User: What surface of the target, a cysteine dioxygenase from leotiomyceta, does this minibinder cover?
Target: MLHLEDSIIPKAPSRFDELVTALKDALGSSGLACDDVNLELLTDLMKSYDSNEKEWDTFALADPSMAYTRNLVDEGNGKSNLLVLVWTPGKGSPIHSHSNAHCLMKILKGSLTETRYDFPRNTNRDNRPTTSDGGDESMEVALESVYTENDVAYMSDDQGVHKMWNNSNDFAISLHLYTPPNIDN
Starting binder: GYKYMLLNIMVEDGIVYFYYFDYEKDHPMLREIPKENFKDEMAKIRDDLEIESEDLRKRLKALL

Predicted structure:
């Protein structure tokens, strides 16, 4: 039986397809532990892609009943997950951190807001503030950033926690690379 | 469901810095717990505490 690629002119890969291949190649055939990942290369690859909706729209499945959808693009030889997320207007992720994993996010369409909270650990016991919950205190916003089309953001556990949310009236679409893969579900 | 989600734990100078998300307040919180009190304090909330990270689960278990 002839291979379809051998019997007809194969379609050229899109620039998005080339990005997926380049990210997979940068992670290597066996993948990497968190400590060995070339984040600068991966970030540069993500930044180099100019978003073209025709190239990724098949992954961008919206569901307005959810805060966002997660649509698998590639599993990186089992060593990463590459996902397209579609964010409902006014909705966002829960507060979270990454489980010893790298996360790179690129905005494909629209905008997303990141609200980040640091983990303070230099609180002096002698100067501990009084709180309404018997010693509990609210964590303060450390940084709030707005990302727009083609922007790339990097996240890690050692920078605190954050939420990503769509502070706009239109759906937002982002590309996420997790390495190693998020196997905790 | 759960009332709280564990965000992080740090130990410094005999104090456990317990970072959690309070679903009712919809806000991340910090509680500073003397290490000698940690086991008793965790017993009060363990059924209400969501832990999504296996690393955090192991680190919590090590402190109990």
């Amino acid at each position: 039986m002839l291979h379809l690629e051998d019997s007809i002119i194969p379609k050229a890969p899109s620039r998005f397809d080339e990005l997926v291949t380049a990210l997979k190649d940068a992670l290597g055939s066996s993948g990497l532990a968190c400590d060995d990942v070339n984040l600068e290369l991966l970030t540069d690859l993500m930044k180099s892609y100019d978003s073209n909706e025709k190239e990724w729209d098949t992954f961008a499945l919206a569901d307005p009943s959810m805060a966002y959808t997660r649509n698998l693009v590639d599993e990186g030889n089992g060593k990463s997950n590459l996902l397209v997320l579609v964010w409902t207007p006014g909705k966002g992720s829960p507060i979270h951190s990454h489980s010893n994993a790298h996360c790179l996010m690129k905005i494909l369409k629209g905008s997303l807001t990141e609200t980040r909270y640091d983990f303070p650990r230099n609180t002096n016991r002698d100067n501990r503030p009084t709180t309404s919950d018997g010693g509990d205190e609210s964590m303060e916003v450390a940084l709030e950033s707005v990302y727009t089309e083609n922007d790339v953001a990097y996240m890690s556990d050692d920078q605190g926690v954050h939420k990503m949310w769509n502070n706009s009236n239109d759906f937002a679409i982002s590309l996420h690379l997790y390495t190693p893969p998020n196997i905790d579900n | 469901g759960y009332k709280y989600m564990l965000l992080n734990i740090m130990v410094e100078d005999g104090i456990v810095y317990f970072y959690y998300f309070d679903y009712e307040k919809d806000h991340p919180m910090l509680r500073e717990i003397p290490k000698e009190n940690f086991k008793d304090e965790m017993a009060k909330i363990r059924d209400d505490l969501e832990i999504e990270s296996e690393d955090l689960r192991k680190r919590l278990k090590a402190l109990l």

Advisor: Mostly loops. Three binder strands lie against a patch that includes the target's Ile95, Phe119 to Arg121, Asp136 to Met139, and Val161. Residues numbered up to 64 here are the binder's; higher numbers are the target's. All structures and binding effects are model predictions, untested in the laboratory.

User: What happens with lysine in place of Glu12 and histidine in place of Tyr19? Glu12 grazes target Arg121; Tyr19 rests on Phe119, Pro120 and Met139 and hydrogen-bonds to Pro120's backbone.

Advisor: Predicted binding is much weaker, and no reliable pose emerges. Histidine may be too polar for that patch, or lysine may repel Arg121; the pair cannot be separated.

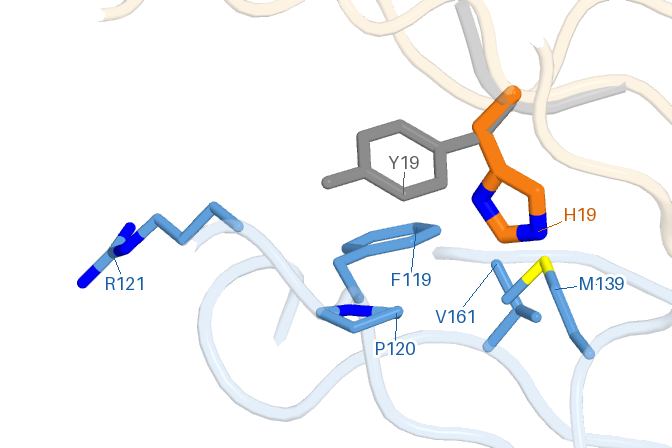
Histidine in place of Tyr19, overlaid on the earlier pose near Phe119, Pro120 and Met139, with old side chains gray, new ones orange and target residues blue. Throughout, dashed lines are the polar contacts of just the one model drawn; a bond that most other predictions lack is treated as absent in the text.

User: And leucine in place of Tyr17, which leans on target Arg121 from the second strand?

Advisor: That edit is predicted to destabilize the complex. The pose becomes uncertain, so the contacts cannot tell us why. The starting design remains the running best.

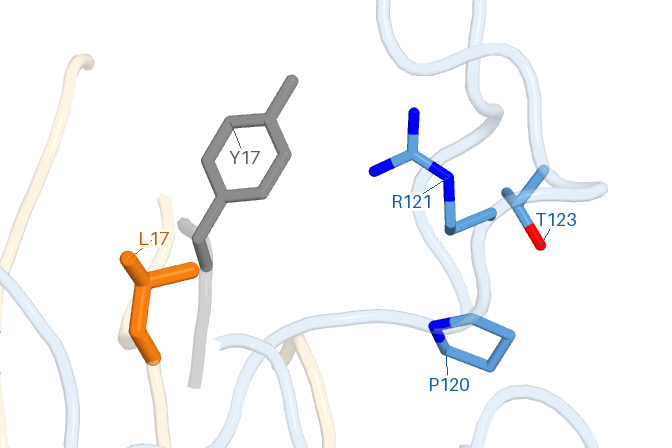
Leucine in place of Tyr17, near target Pro120, Arg121 and Thr123.

User: How about histidine in place of Met10 and lysine in place of Glu32? Met10 touches target Phe119 and Arg121, and Glu32 sits near Glu137.

Advisor: Predicted binding is about unchanged, so neither is kept. In a shifted pose, Lys32 forms a salt bridge with Glu137 and reaches Asp126, Pro129 and Thr130. However, His10 only brushes Pro120, and Tyr17 leaves Arg121. The gains and losses may cancel.

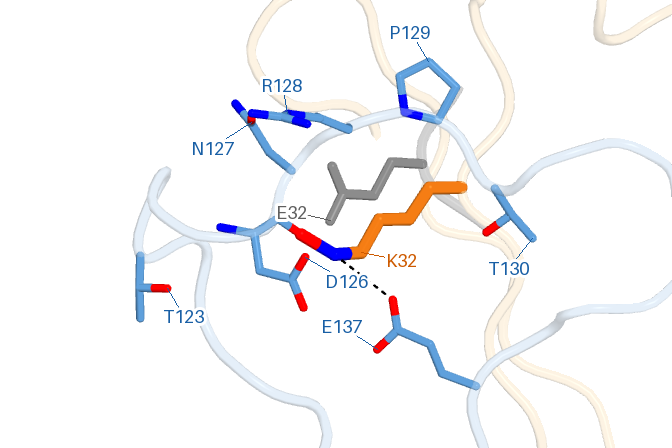
Lysine in place of Glu32, with target Asp126, Pro129, Thr130 and Glu137.

User: What about serine in place of Phe21, which packs against target Ile95, and valine in place of Glu52, a loop residue without a lasting contact?

Advisor: The predicted effect is negative, and the binder has no dependable placement. Removing a hydrophobic partner for Ile95 is a plausible cause, though the loop edit could contribute.

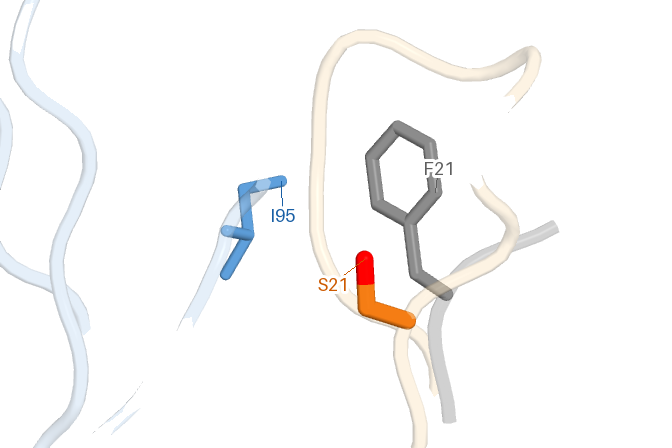
Serine in place of Phe21, beside target Ile95.

User: Take phenylalanine in place of Tyr17 and arginine in place of Glu32, the residues facing target Arg121 and Glu137 respectively.

Advisor: Together they are predicted to stabilize the complex, and this variant becomes the running best. Phe17 contacts Arg121, Asn122 and Thr123. Arg32 makes a salt bridge with Glu137 and a hydrogen bond to Asn122's backbone. Turning repulsion into attraction probably helps, although neither edit is tested alone.

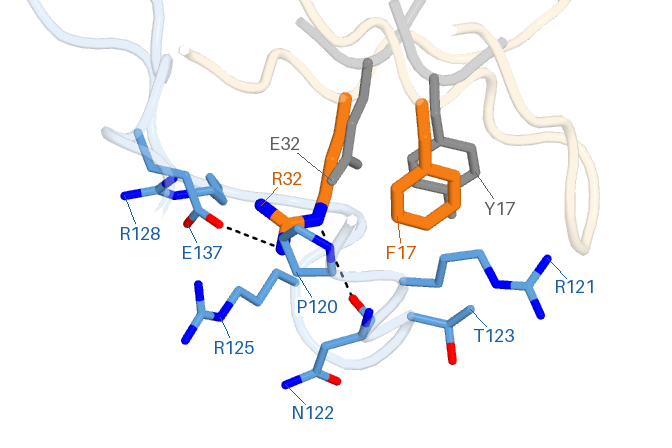
Phenylalanine in place of Tyr17 and arginine in place of Glu32, with target Arg121, Asn122, Thr123 and Glu137.

User: What of asparagine in place of Leu7 and glutamine in place of Met29? Leu7 now touches target Ile95, and Met29 lies along Asp136, Glu137 and Ser138.

Advisor: The pair is predicted to destabilize the complex severely, leaving no trustworthy pose. Both edits put polar amides where nonpolar side chains meet the target, so either may spoil the packing.

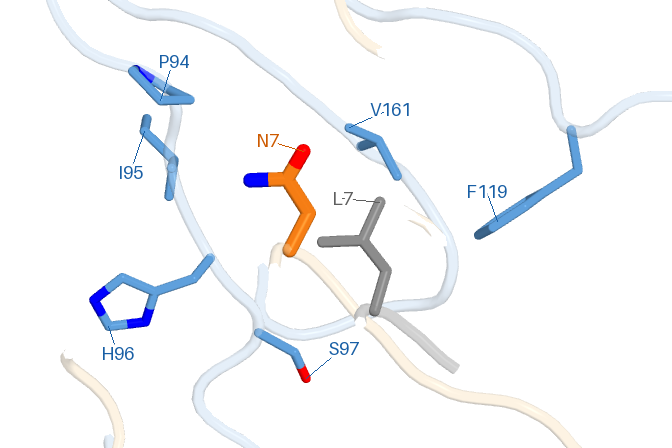
Asparagine in place of Leu7, near target Ile95, Ser97 and Val161.

User: And phenylalanine in place of Tyr20, which both touches and hydrogen-bonds to target Asp136?

Advisor: The predicted effect is neutral, and tyrosine stays. The ring still meets Asp136 without the hydrogen bond, while binder Glu12 picks up Thr123. The hydroxyl seems dispensable, perhaps because water serves the aspartate equally well.

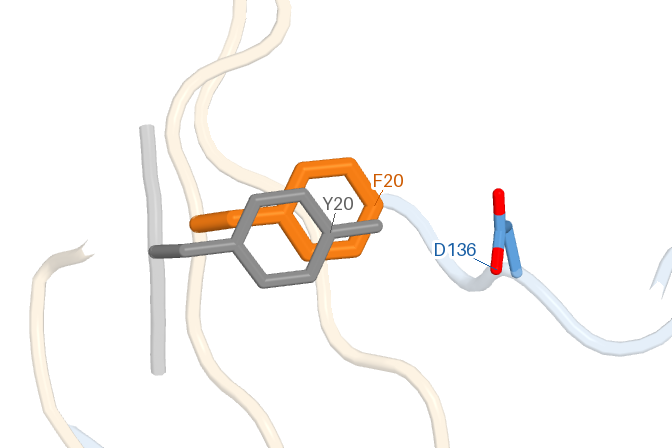
Phenylalanine in place of Tyr20, beside target Asp136.

User: How does methionine in place of Tyr19 fare? The tyrosine still covers target Phe119, Pro120 and Met139 and bonds to Pro120's backbone.

Advisor: Predicted binding is stronger, making this the running best. Met19 keeps Phe119 and Met139 but gives up Pro120, and the pose shifts. Leu7's backbone now hydrogen-bonds to Ser97, while Asn8 leaves Phe119 to touch Ser97 and bond to Gly160's backbone. Phe17 loses Arg121 and Asn122. A flexible, nonpolar side chain may let the first strand settle more favorably.

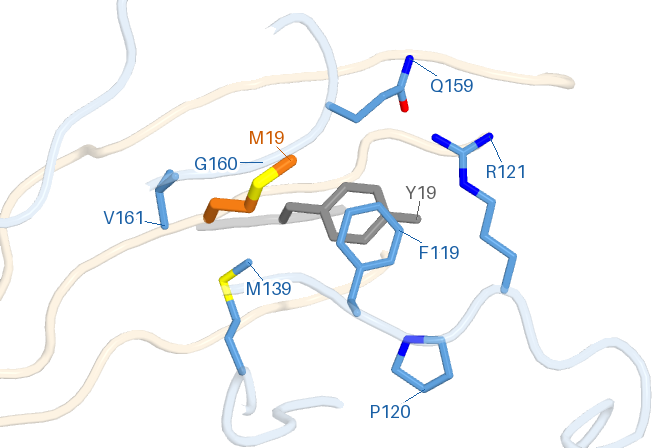
Methionine in place of Tyr19, with target Phe119, Pro120, Met139 and Gly160.

User: What about alanine in place of Leu7, which contacts target Ile95 and Val161 and bonds to Ser97 through its backbone?

Advisor: Predicted binding holds roughly level, so leucine remains. Ala7 loses Ile95 but retains Val161 and the backbone bond, and Met19 gains Gly160 and Val161. Bulk here appears optional, possibly because the methionine compensates.

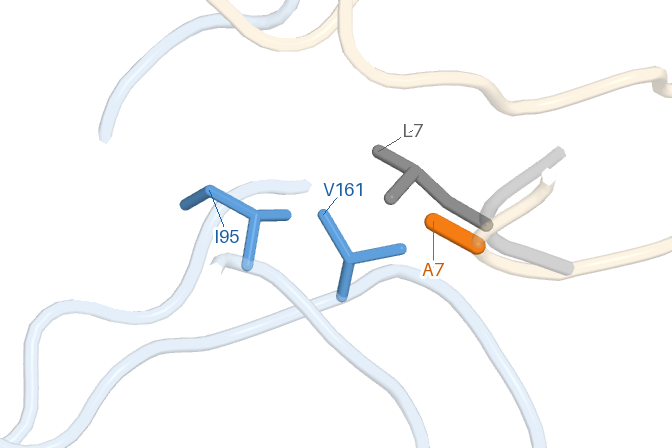
Alanine in place of Leu7, with target Ile95 and Val161.

User: And leucine in place of Pro34, a third-strand residue that just brushes target Pro129?

Advisor: The predicted effect is strongly negative, with no credible pose. Such a faint contact does not explain this. Proline restricts the backbone, so it may hold the strand in a shape the interface needs.

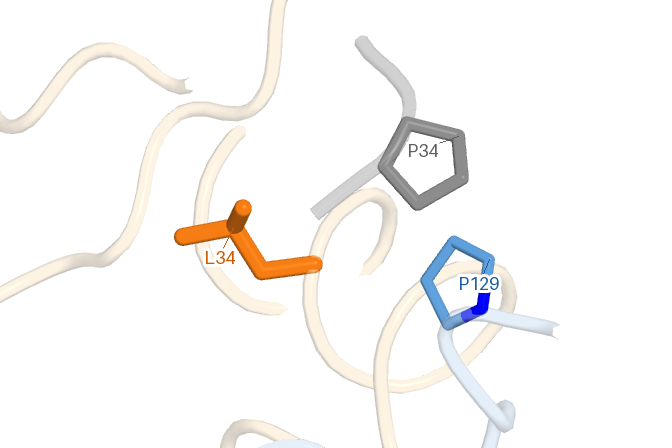
Leucine in place of Pro34, overlaid on the earlier pose near target Pro129.

User: What does isoleucine in place of Phe17 do? The ring now rests on target Phe119.

Advisor: Predicted binding is much the same, and phenylalanine stays. Ile17 also reaches Phe119; binder Ile15 and Arg32 gain Asn127, while Arg31 stops packing against Asp136. A ring seems unnecessary in this pose, though leucine's result in the starting design cautions against treating hydrophobic residues as interchangeable.

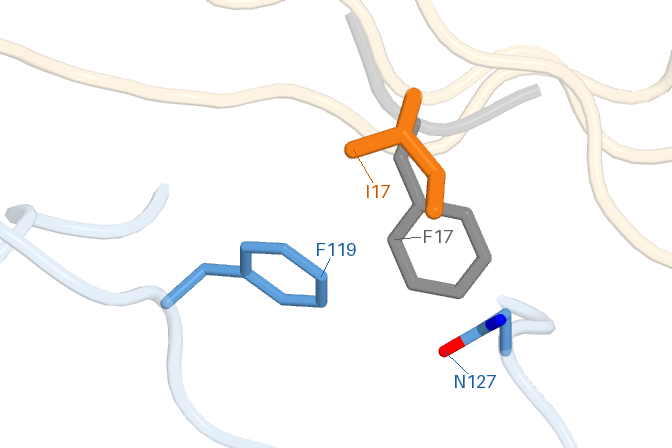
Isoleucine in place of Phe17, with target Phe119 and Asn127.

User: Consider leucine in place of Phe21 and alanine in place of Leu30. Phe21 meets target Ile95; Leu30 touches Phe119 and Met139 and pairs its backbone with Glu137's.

Advisor: This variant is predicted to destabilize the complex. Ala30 preserves those contacts, but Leu21 has no steady partner. His27 gains a hydrogen bond to Ser138, and Arg31 loses its packing on Asp136. Uncovering Ile95 would fit the earlier serine variant, but both involve a second edit.

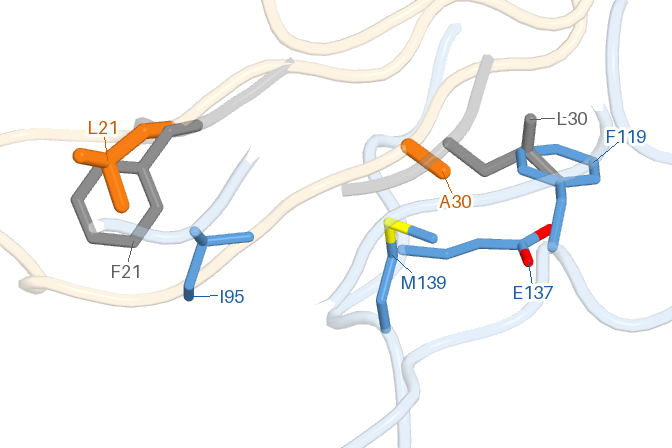
Leucine in place of Phe21 and alanine in place of Leu30, with target Ile95, Phe119, Glu137 and Met139.

User: What about lysine in place of Leu30, beside target Phe119 and Met139, and threonine in place of Arg32, the salt-bridge partner of Glu137?

Advisor: Predicted binding is weaker. Lys30 forms salt bridges with Asp118 and Glu137 and keeps the backbone pairing and Met139, but loses Phe119. Thr32 only skims Pro129, and binder Asp55 loses its hydrogen bond to Ser99. The new charge pairs apparently do not repay these losses.

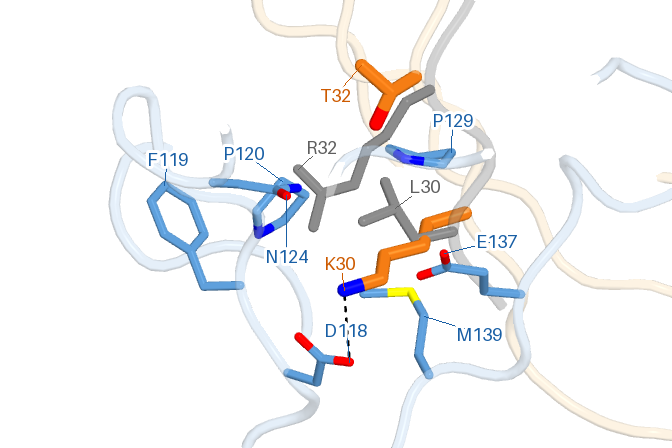
Lysine in place of Leu30 and threonine in place of Arg32, with target Asp118, Phe119, Pro129 and Glu137.

User: And glutamine in place of Glu12, which grazes target Arg121, with valine in place of Leu30, which sits against Phe119 and Met139?

Advisor: The predicted effect is positive, and this becomes the running best. Gln12 still only grazes Arg121. Val30 keeps both hydrophobic contacts and the backbone pairing, and adds packing against Glu137. Valine favors strands and may steady this one, but glutamine could share the credit.

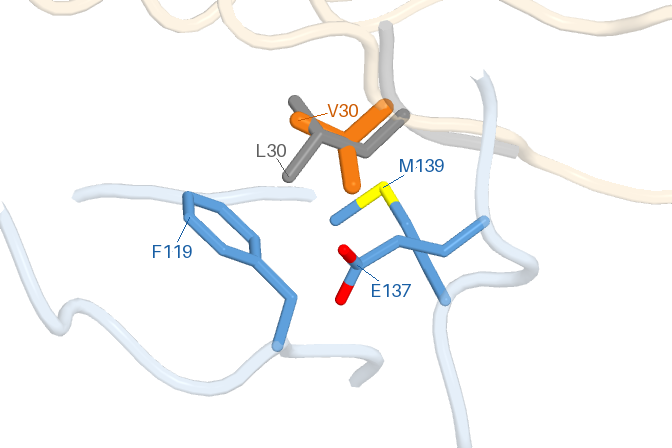
Valine in place of Leu30, with target Phe119, Glu137 and Met139.

User: How about valine in place of Phe17 and serine in place of His27? Phe17 contacts target Phe119; His27 lies on Ser138 and hydrogen-bonds to Met139's backbone.

Advisor: Predicted binding is far weaker. Val17 still touches Phe119, but Ser27 loses the hydrogen bond and hardly reaches Ser138. The Met10 contact with Arg121 and the Arg32 salt bridge also disappear. Since isoleucine is tolerated at 17, losing histidine is the likelier cause, although valine may be too small.

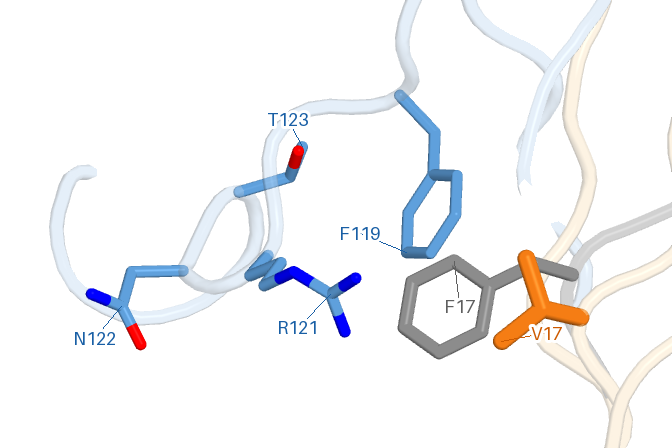
Valine in place of Phe17, near target Phe119, Arg121 and Thr123.

User: What about arginine in place of Lys44, on the first helix, with no persistent target contact?

Advisor: The predicted effect is negligible, and lysine stays. Arg44 finds no steady partner either, though Phe17 regains Arg121. Little change is reasonable when the charge is conserved outside the contact area.

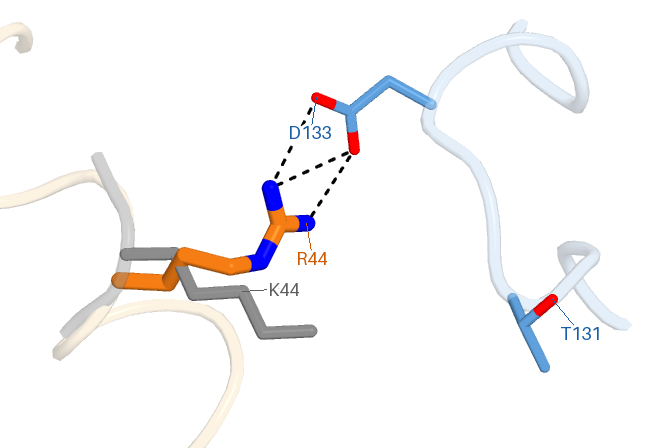
Arginine in place of Lys44, with target Thr131 and Asp133.

User: And tyrosine in place of Phe17, against target Phe119, with glutamine in place of Ser53, a loop residue lightly touching Ser99?

Advisor: These edits are predicted to destabilize the complex. Tyr17 keeps Phe119 and Arg32 gains Pro129, but Gln53 makes no lasting contact. Hydrogen bonds from Asn8 to Gly160 and from Asp55 to Ser99 vanish. Glutamine may disturb its loop, or the added hydroxyl may nudge the binder.

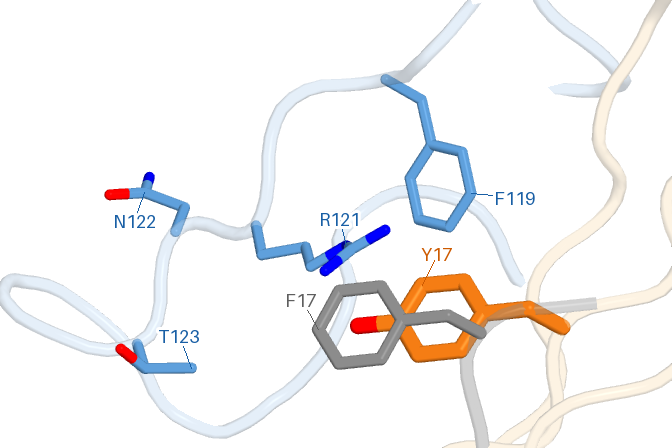
Tyrosine in place of Phe17, near target Phe119, Arg121 and Thr123.

User: Which design is best overall?

Advisor: The one with glutamine in place of Glu12, phenylalanine in place of Tyr17, methionine in place of Tyr19, valine in place of Leu30 and arginine in place of Glu32. Its predicted binding is much stronger than the starting design's, and its interface is modelled with confidence.
Final binder: GYKYMLLNIMVQDGIVFFMYFDYEKDHPMVRRIPKENFKDEMAKIRDDLEIESEDLRKRLKALL

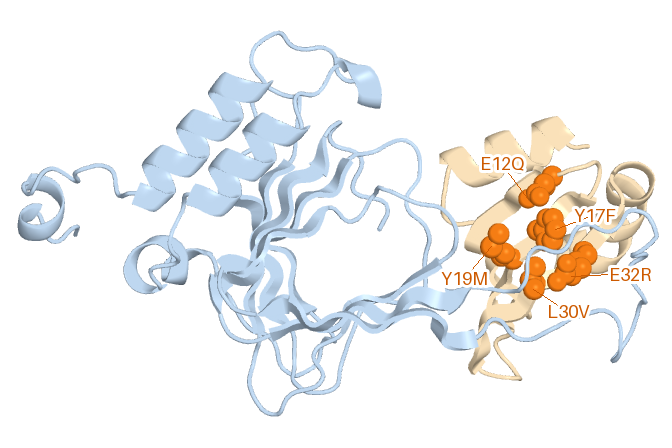
The final complex, with the target pale blue, the binder pale orange and the changed side chains as orange spheres.

User: What does this target want from a binder?

Advisor: The predictions favor nonpolar cover for target Phe119 and Met139: flexible methionine at binder position 19 and compact valine at 30, with Met10 and phenylalanine or isoleucine at 17 also meeting Phe119. Phe21 covers Ile95, while position 7 accepts leucine or alanine.

They also favor a third strand whose backbone pairs with Met139 and Glu137 through positions 28 and 30, supported by His27 and Met29. Arginines at 31 and 32 complement the acidic Asp136 and Glu137. Further hydrogen bonds run from positions 7 and 8 to Ser97 and Gly160, and from Asp55 to Ser99 and Asn100.

The predictions argue against leucine at 34, despite the proline's faint contact. With less certainty, because those edits come in pairs, they discourage shrinking Phe21 or His27 and putting polar or charged side chains at 7, 19, 29 or 30.